Designing a Minibinder Against an Rrf2 Family Regulator

The target was an Rrf2 family transcriptional regulator from Desulfuribacillus stibiiarsenatis; the chain used may be a single domain of it. Proteins of this family are bacterial transcription factors that bind DNA.

Target sequence: MLQLTKQGDYAIRTVIELSKQIPNAVVPTKQIASAQNIPEVYLTKIVQMLVRSGILETIRGARGGVRLLRNPKELNFRHVIEAVEGPIALNRCIESSMRCDRTQTCDTHPAWKTINQKLIEELEKVTFDTLIKHK

The binder was a 75-residue minibinder folded as three helices.

Starting binder sequence: MDDEDEAELMLALRDLGDRQIEKHLAFLRRLKDIVDRNGGSSESARSFLRFLESFIRAARRVLEENEAEEAERNG

Backbone model:
């Protein structure tokens, strides 16, 4: 099921803020929260998910924060959304296809698979580099 | 703009209930707002915006069709 709610929205905003920085910058989480209007408690959860997925890392200490591990030229919306929401699926049938053996052949399943793939392709085309270099 | 994609979207969306369609709309509108706010000058961003707008348009049409069918049935 497609569940991009505040969690996915905030995750994308977090990566946008990190992508604006010079390479390898460590950004305090309070700075991200303030710049993107993200509640700090929510941002803590978002950061944990993005760390687990290898998109960013935490740096401990008084001058700590988070650092982007992926290149904004290669990191796209699909990467970030799936890190916090799980696999992108517009229909439960597609999301649970592994539970539904090969016998699930309803007439709408092929249409949803095609549309779901198109959504994924469009999300993969939007890299964070293309968002921050707009003039 | 991809008219063939919009027709396929409407076909698939007609198999959903209105609640699920509205959830997809909420998601797509959030993505559209993010891209609009941060830029749209790249071709990939413009292509993504066109895809989102087509999807949103298809979803609205299906919701409107469902409302009209209910009104005919109840009228």
């Amino acid at each position: 099921m497609l569940q991009l709610t505040k969690q996915g929205d905030y995750a994308i905003r977090t990566v946008i803020e990190l992508s604006k920085q010079i390479p390898n910058a460590v950004v305090p989480t309070k700075q991200i929260a303030s710049a993107q209007n993200i509640p700090e408690v929510y941002l803590t959860k978002i950061v944990q998910m993005l760390v687990r997925s290898g998109i960013l890392e935490t740096i401990r200490g008084a001058r700590g924060g988070v650092r982007l591990l992926r290149n904004p030229k290669e990191l796209n919306f699909r990467h970030v959304i799936e890190a916090v929401e799980g696999p992108i699926a517009l229909n439960r049938c597609i999301e649970s296809s592994m539970r539904c053996d090969r016998t699930q052949t309803c007439d709408t399943h092929p249409a949803w698979k095609t549309i779901n793939q198109k959504l994924i392709e469009e999300l993969e085309k939007v890299t964070f580099d293309t968002l921050i270099k707009h003039k | 703009m991809d008219d063939e994609d919009e027709a396929e979207l409407m076909l698939a969306l007609r198999d959903l209930g209105d609640r699920q369609i509205e959830k997809h709309l909420a998601f797509l509108r959030r993505l559209k707002d993010i891209v609009d706010r941060n830029g749209g000058s790249s071709e990939s961003a413009r292509s993504f915006l066109r895809f989102l707008e087509s999807f949103i348009r298809a979803a609205r049409r299906v919701l409107e069709e469902n409302e009209a069918e209910e009104a005919e049935r109840n009228g």

All complexes were computer models, and every outcome was judged from those models, not measured at the bench.

The site on the target combined an apolar surface with scattered charges. Its apolar side chains included L2, L4, I12, F77, L90, W112, I115, L119 and L123. Around them lay the acids D9 and E122 and the bases R13, K118 and K125.

In the starting model, helix 1 of the binder placed L9 on the target's I115 and A12 on A111 and W112, while D5 formed a salt bridge with K118. On helix 2, H24 met L2 and L90, F27 and L31 covered L4, and R30 paired with D9. On helix 3, F48 and F51 lay along the target surface from K118 to V126, and F55 touched L90. In each round below, substitutions were made in the parent, meaning the best design so far.

Round 1. When A12F/D15N/G39Y was introduced, the complex with the target was predicted to be no different. A12 had touched the target's A111 and W112 and made a backbone H-bond to W112. F12 reached L90 and I115 as well, but without that H-bond. N15, like D15, had no steady contact, and Y39 only grazed L131. Elsewhere, the binder's S44 and S47 lost their H-bonds to K125 and E122. The wider aromatic contact was probably offset by these polar losses. The parent was kept.

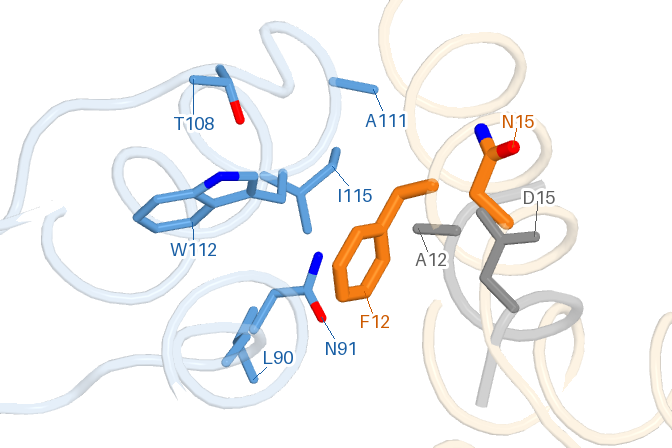
Close-up of A12F and D15N, with the old side chains gray, the new ones orange and the target's residues, among them L90, A111, W112 and I115, blue. These views use one predicted model apiece and draw its polar contacts as dashes; some don't hold up in repeat predictions, and the text doesn't count them.

Round 2. Predicted affinity after A12P/Q20E stood level with that of the parent. P12 touched the target's W112 and I115, but the contact with A111 and the backbone H-bond to W112 were gone. E20, like Q20 before it, stayed at the margin, near L90 and N91. The binder's D5 also lost its salt bridge with K118. The contacts alone do not explain why these losses carried no predicted cost. The parent was unchanged.

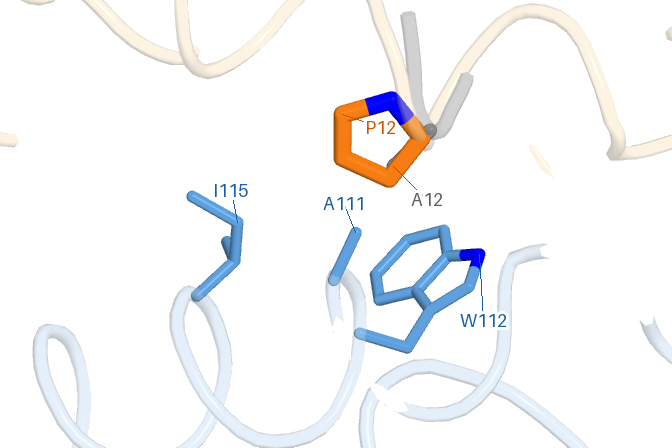
Close-up of A12P, with the target's A111, W112 and I115.

Round 3. A single change was made to the binder, R37Q, and the predicted outcome for binding was no change. On helix 2, R37 had sat close to the target's R13, two positive charges side by side. Q37 removed that clash and formed an H-bond to R13, and the neighboring I34 gained contact with R13 too. Since relief of the repulsion brought no predicted gain, the repulsion was probably mild. The parent stayed in place.

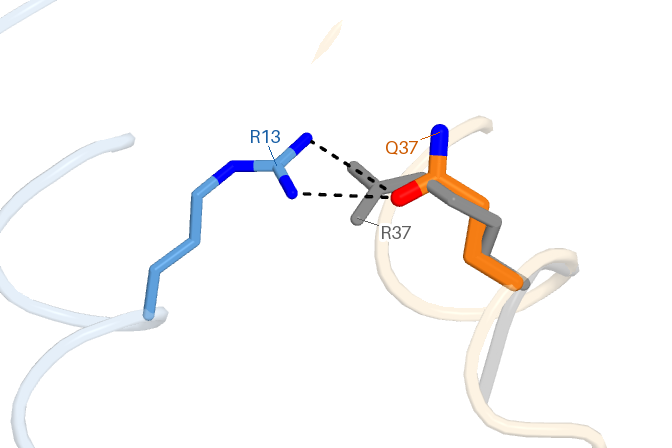
Close-up of R37Q, with the target's R13.

Round 4. Relative to the parent, L9Y/I34V/F48D was predicted to make the interaction with the target weaker. L9 had rested on the target's I115, whereas Y9 only brushed K118. V34 kept D9 but lost I12. F48 had covered F77, E122, L123 and V126; D48 kept only E122, an acid beside an acid. The whole pose shifted, and R30 lost its salt bridge with D9. Putting a negative charge where an apolar ring had been probably hurt, though the three substitutions cannot be separated. The parent was retained.

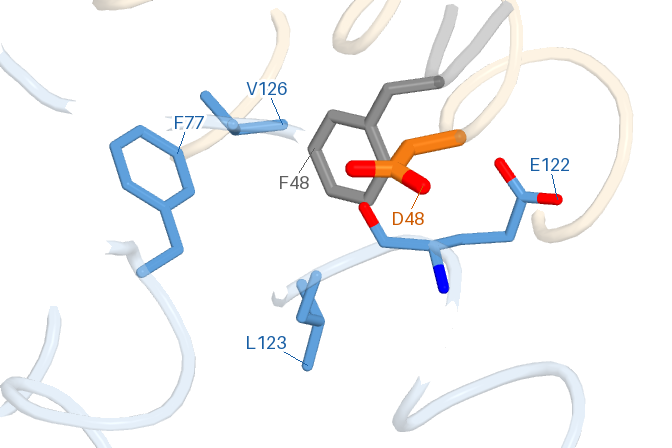
Close-up of F48D, with the target's F77, E122, L123 and V126.

Round 5. H24M/I34H probably made no difference to binding, according to the models. H24 had contacted the target's L2 and L90 and H-bonded to the backbone of L90. M24 gave up that H-bond and lay against L90 and W112. H34 kept the contacts of I34 with D9 and I12 and added an H-bond to D9, while the binder's R30 lost its salt bridge with the same D9. One polar link to D9 seems to have replaced another. The parent was not replaced.

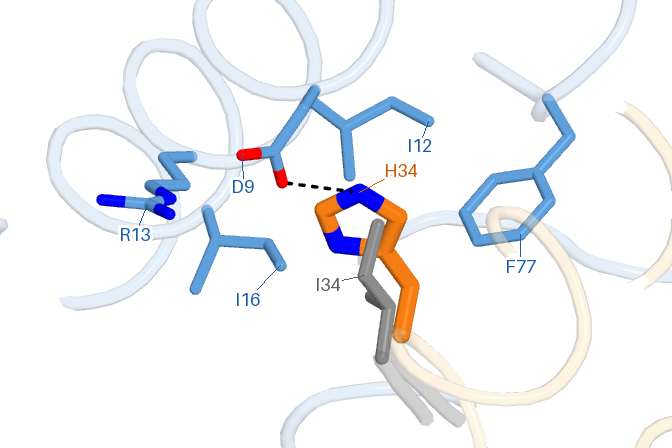
Close-up of I34H, with target residues including D9, I12, R13 and F77.

Round 6. When N38Y was introduced, the complex with the target was predicted to be tighter. Near the end of helix 2, N38 had touched the target's I16 and L131. Y38 held both and added an H-bond to Q36. Other contacts moved as well: the binder's D15 gained an H-bond to T108, while L31 lost F77 and F27 lost L4. Tyrosine probably suited this spot because its ring can cover apolar side chains while its hydroxyl remains polar. N38Y was carried forward in the new parent.

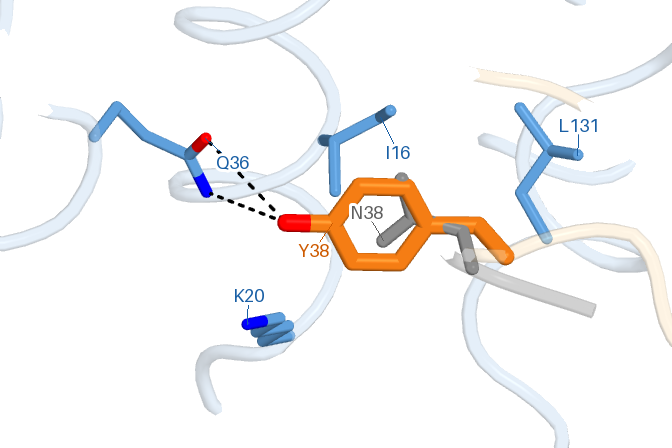
Close-up of N38Y, with the target's I16, K20, Q36 and L131.

Round 7. Predicted affinity after D15S/S41E stood above that of the parent. At the end of helix 1, D15 had touched the target's T108 and H-bonded to it. S15 stayed against T108 but H-bonded to W112 instead. E41, in a loop, came only marginally near H134, where S41 had no steady contact. The binder's A12 and E8 also gained contacts, with A111 and T114 respectively. A small, uncharged polar side chain may fit better at 15, but the pair was tested only together. Both substitutions joined the parent.

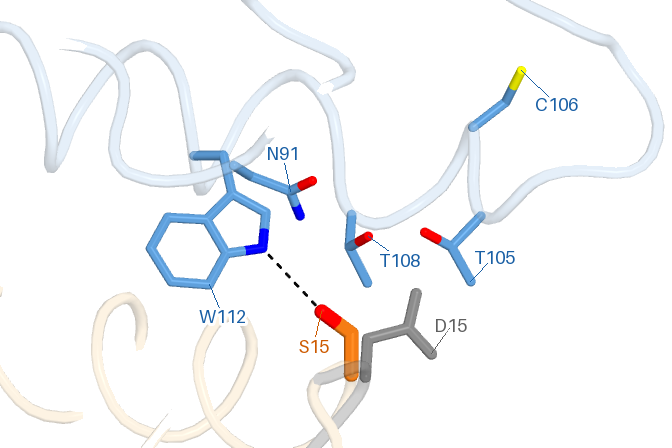
Close-up of D15S, with target residues including N91, T108 and W112.

Round 8. The next change to the binder was A12R/K23I/R37L, and the predicted outcome for binding was a decline. R12 touched the target's A111, W112 and I115, but the backbone H-bond to W112 was lost. I23 found M1 in place of a marginal touch on T5, and L37 had no steady contact. The binder's E8 lost both A111 and T114, and S15 lost T108. A charged side chain against this largely apolar patch may have been costly, although the other two substitutions share any blame. The parent stood.

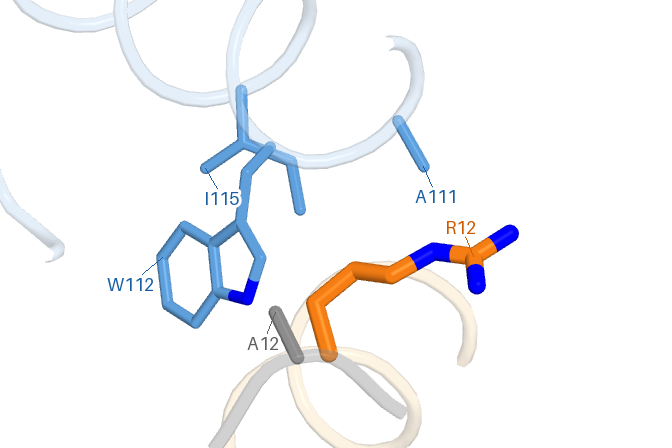
Close-up of A12R, with the target's A111, W112 and I115.

Round 9. Relative to the parent, F51R was predicted to make the interaction with the target weaker. On helix 3, F51 had covered the target's K118, L119 and E122. R51 formed a salt bridge with E122 but lost the other two and came close to K125, another positive charge. The pose shifted: the binder's E8 gained a salt bridge with K118, while A12 lost W112. This was a lone substitution, so the predicted decline belongs to it. The new salt bridges probably did not repay the lost apolar contact. The parent was kept.

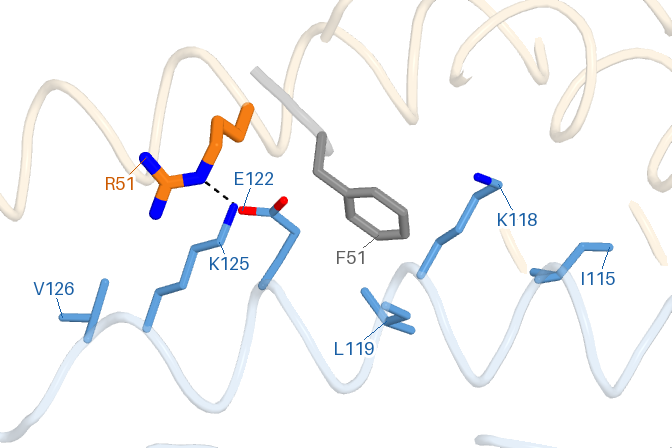
Close-up of F51R, with target residues including K118, L119, E122 and K125.

Round 10. L11A/V35H probably impaired binding, by the models' account. L11 had only skimmed the target's T108 and A111, and A11 reached neither. V35 had rested on F77, and H35 had no steady contact. Helix 1 also lost the D5 salt bridge with K118 and the contacts of E8 with A111 and T114. Less apolar surface at both positions is a likely reason, but the two effects cannot be told apart. The parent went on unaltered.

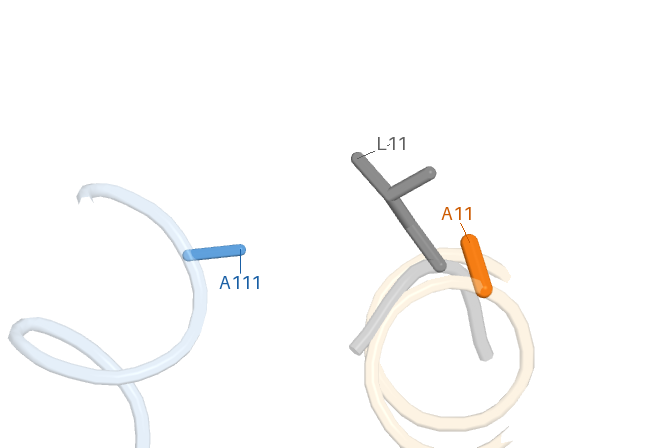
Close-up of L11A, with the target's A111.

Round 11. When L16F/F27Y/F51L was introduced, the complex with the target was predicted to be far weaker. F16 kept the target's W112 and added N91. Y27 kept T5, lost I81, and formed an H-bond to E85. L51 held L119 and E122 but lost K118, and the backbone H-bond from the binder's F48 to E122 disappeared. These modest changes in contact do not account for so large a predicted drop, and nothing here shows which substitution caused it. The parent was retained.

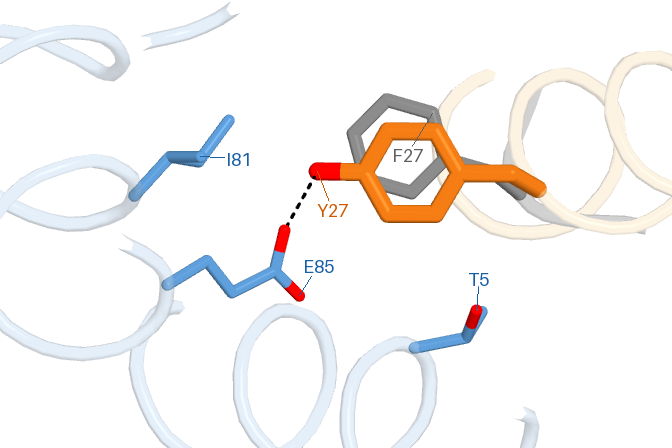
Close-up of F27Y, with the target's T5, I81 and E85.

Round 12. Predicted affinity after L11F/F48L/F55Y stood above that of the parent. F11 settled on the target's D107 and T108, where L11 had made only marginal contact. L48 kept every contact of F48: F77, E122, L123, V126 and the backbone H-bond to E122. Y55 likewise kept L90 and I115. The binder's H24 gained W112, while V35 lost F77. The larger side chain at 11 may have helped by filling more space, though the three came as a set. All three entered the new parent.

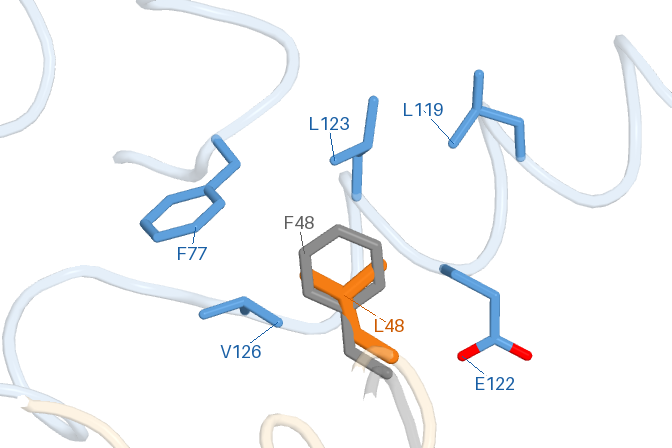
Close-up of F48L, with the target's F77, L119, E122, L123 and V126.

Round 13. One change was made to the binder, L31W, and the predicted outcome for binding was a decline. On helix 2, L31 had touched the target's F77. W31 covered I12 and I81 as well, yet nearby contacts fell away: R30 lost T5, I34 lost R13, and Y38 lost L131. The bulk of tryptophan probably crowded its neighbors, so that its own extra contact brought no net benefit. The parent was left as it was.

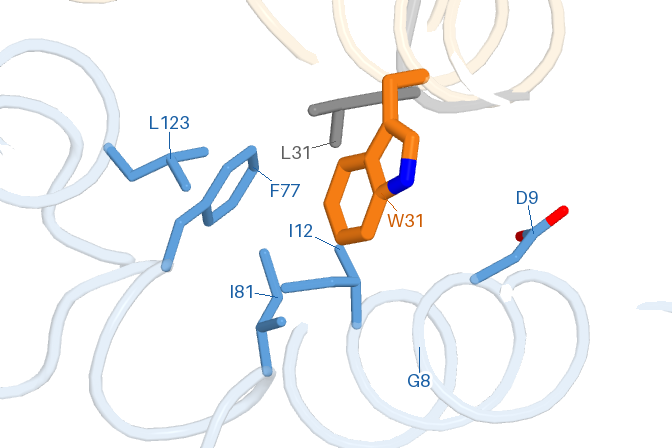
Close-up of L31W, with target residues including I12, F77, I81 and L123.

Round 14. Relative to the parent, E6K/K23M/L28F was predicted to make the interaction with the target neither stronger nor weaker. F28 reached the target's L90 and L119, where L28 had no steady contact. M23 barely met L4, and the binder's new K6 touched nothing steadily. D33 gained a salt bridge with R13, but R30 lost T5 and now sat near the target's own K6, a like charge. These gains and losses may simply have balanced. The parent did not change.

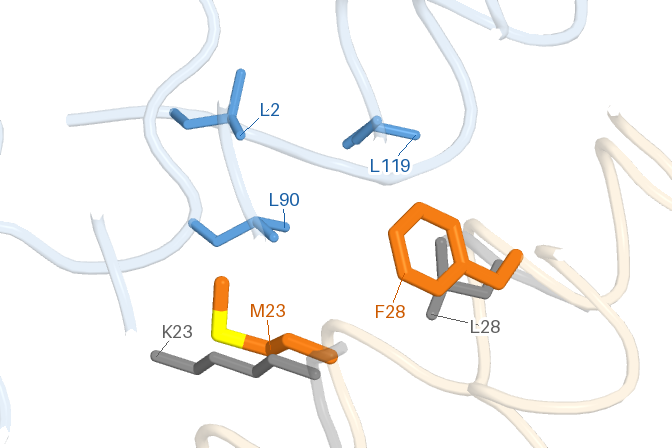
Close-up of L28F and K23M, with the target's L2, L90 and L119.

Round 15. L28F/I34M probably made no difference to binding, as modelled. F28 again touched the target's L90 and L119. M34 kept D9 and I12, lost R13 and gained L4. The binder's R30 gave up its salt bridge with D9 and H-bonded to the backbone of L4 instead. One polar contact of R30 seems to have stood in for the other. The parent was kept.

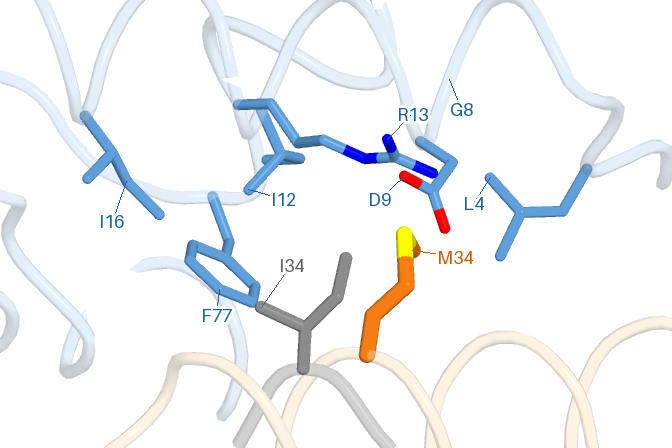
Close-up of I34M, with target residues including L4, D9, I12 and R13.

Round 16. When L9H/S15M was introduced, the complex with the target was predicted to be weaker. H9 still touched the target's I115. M15 still touched T108, but the H-bond to W112 was gone. The binder's E8 lost A111 and T114, and F11 lost D107. A more polar ring at 9 may sit less well against I115, but the pair leaves the cause open. The parent remained.

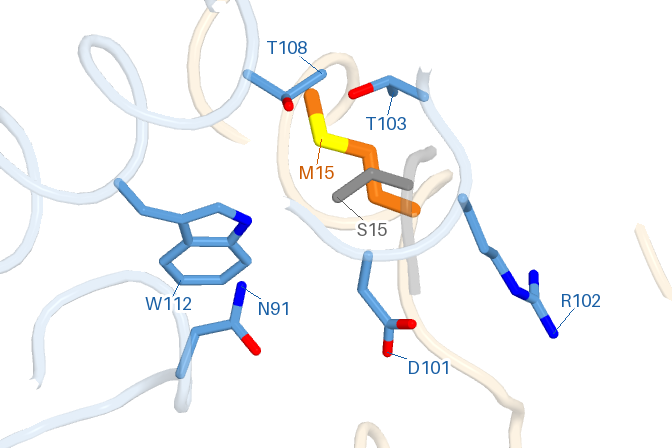
Close-up of S15M, with target residues including N91, T103, T108 and W112.

Round 17. Predicted affinity after E8T stood level with that of the parent. E8 had touched the target's A111 and T114; T8 touched A111 and I115. The binder's F11 gained A111 and F27 gained L119, while R30 lost its packing on D9 and Y38 lost L131. In the parent, E8 had no oppositely charged partner, so removing its charge probably cost little. The parent was unchanged.

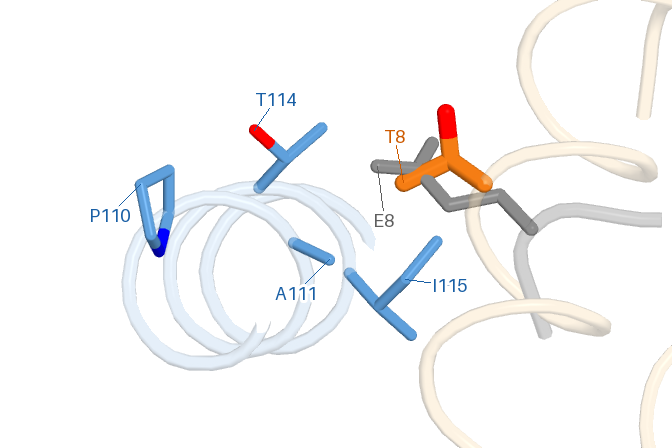
Close-up of E8T, with the target's P110, A111, T114 and I115.

Round 18. A change was made to the binder, I34M, and the predicted outcome for binding was no change. M34 touched the target's L4, D9 and I12, as it had beside F28. R30 again exchanged its salt bridge with D9 for an H-bond to the backbone of L4, and S15 lost its H-bond to W112. The similar size and apolar character of the two side chains probably explain the tolerance. The parent was kept.

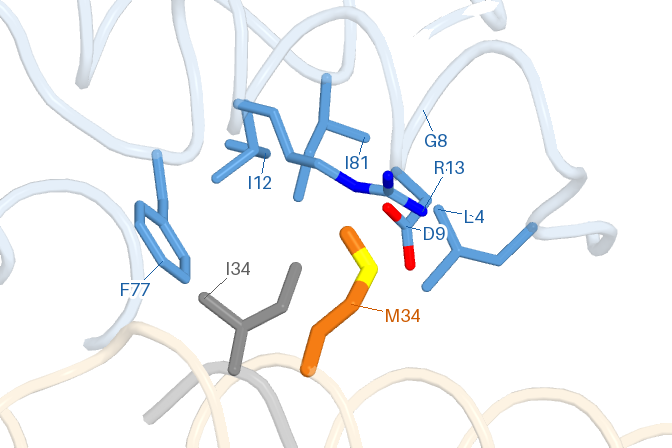
Close-up of I34M, with target residues including L4, D9, I12 and F77.

The best design overall was therefore the parent from round 12, which carried L11F, D15S, N38Y, S41E, F48L and F55Y. Its binding was predicted to be far better than that of the starting design, with a confidently modelled interface.

Best binder sequence: MDDEDEAELMFALRSLGDRQIEKHLAFLRRLKDIVDRYGGESESARSLLRFLESYIRAARRVLEENEAEEAERNG

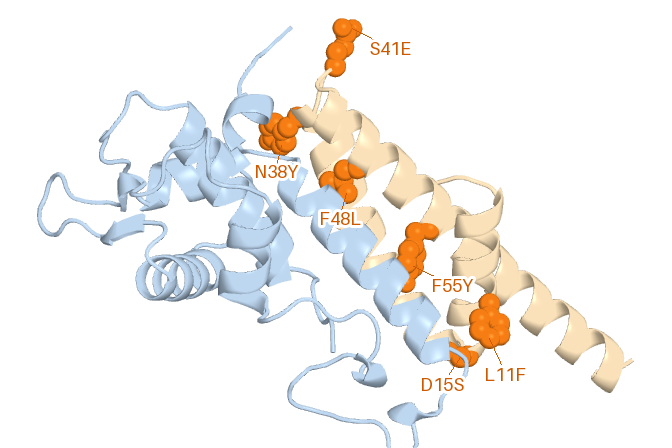
The whole complex of the best design, with the target pale blue, the binder pale orange and the side chains that differ from the start shown as orange spheres.

What this target wants from a binder, as far as the predictions go, is an apolar core with polar groups placed at its edges. The clearest evidence comes from substitutions tested alone. Position 38 favors tyrosine, which covers the target's I16 and L131 and H-bonds to Q36. Position 51 favors phenylalanine over arginine against K118, L119 and E122; leucine there was tried only within a set predicted to be far weaker. Position 31 favors leucine over the bulkier tryptophan beside F77.

Other lessons are less certain, because the substitutions came in groups. Position 48 seems to need an apolar side chain: leucine belonged to a set with a predicted gain and aspartate, facing E122, to one with a predicted loss. Position 11 seems to favor bulk near T108, since phenylalanine came with a predicted gain and alanine with a predicted loss. Leucine at 9 looks worth keeping against I115, as both tyrosine and histidine appeared in sets predicted to be weaker. Serine at 15 came with a predicted gain, but its H-bond to W112 was lost in round 18 at no predicted cost, so that bond does not look essential. At 12, phenylalanine and proline were tolerated in their sets, while arginine appeared in one predicted to be weaker.

Some positions look forgiving. Glutamine at 37, threonine at 8 and methionine at 34 each left the predicted outcome unchanged on their own. The salt bridge between the binder's R30 and the target's D9 could also be exchanged for other contacts without a predicted penalty.

The predictions therefore favor keeping the apolar side chains that face I115, L119, F77 and L123, and adding polar groups where they can reach a partner without giving up that cover. They advise against putting charge into the apolar core, even where a salt bridge is on offer, and against assuming that a larger side chain with more contacts will raise the predicted affinity.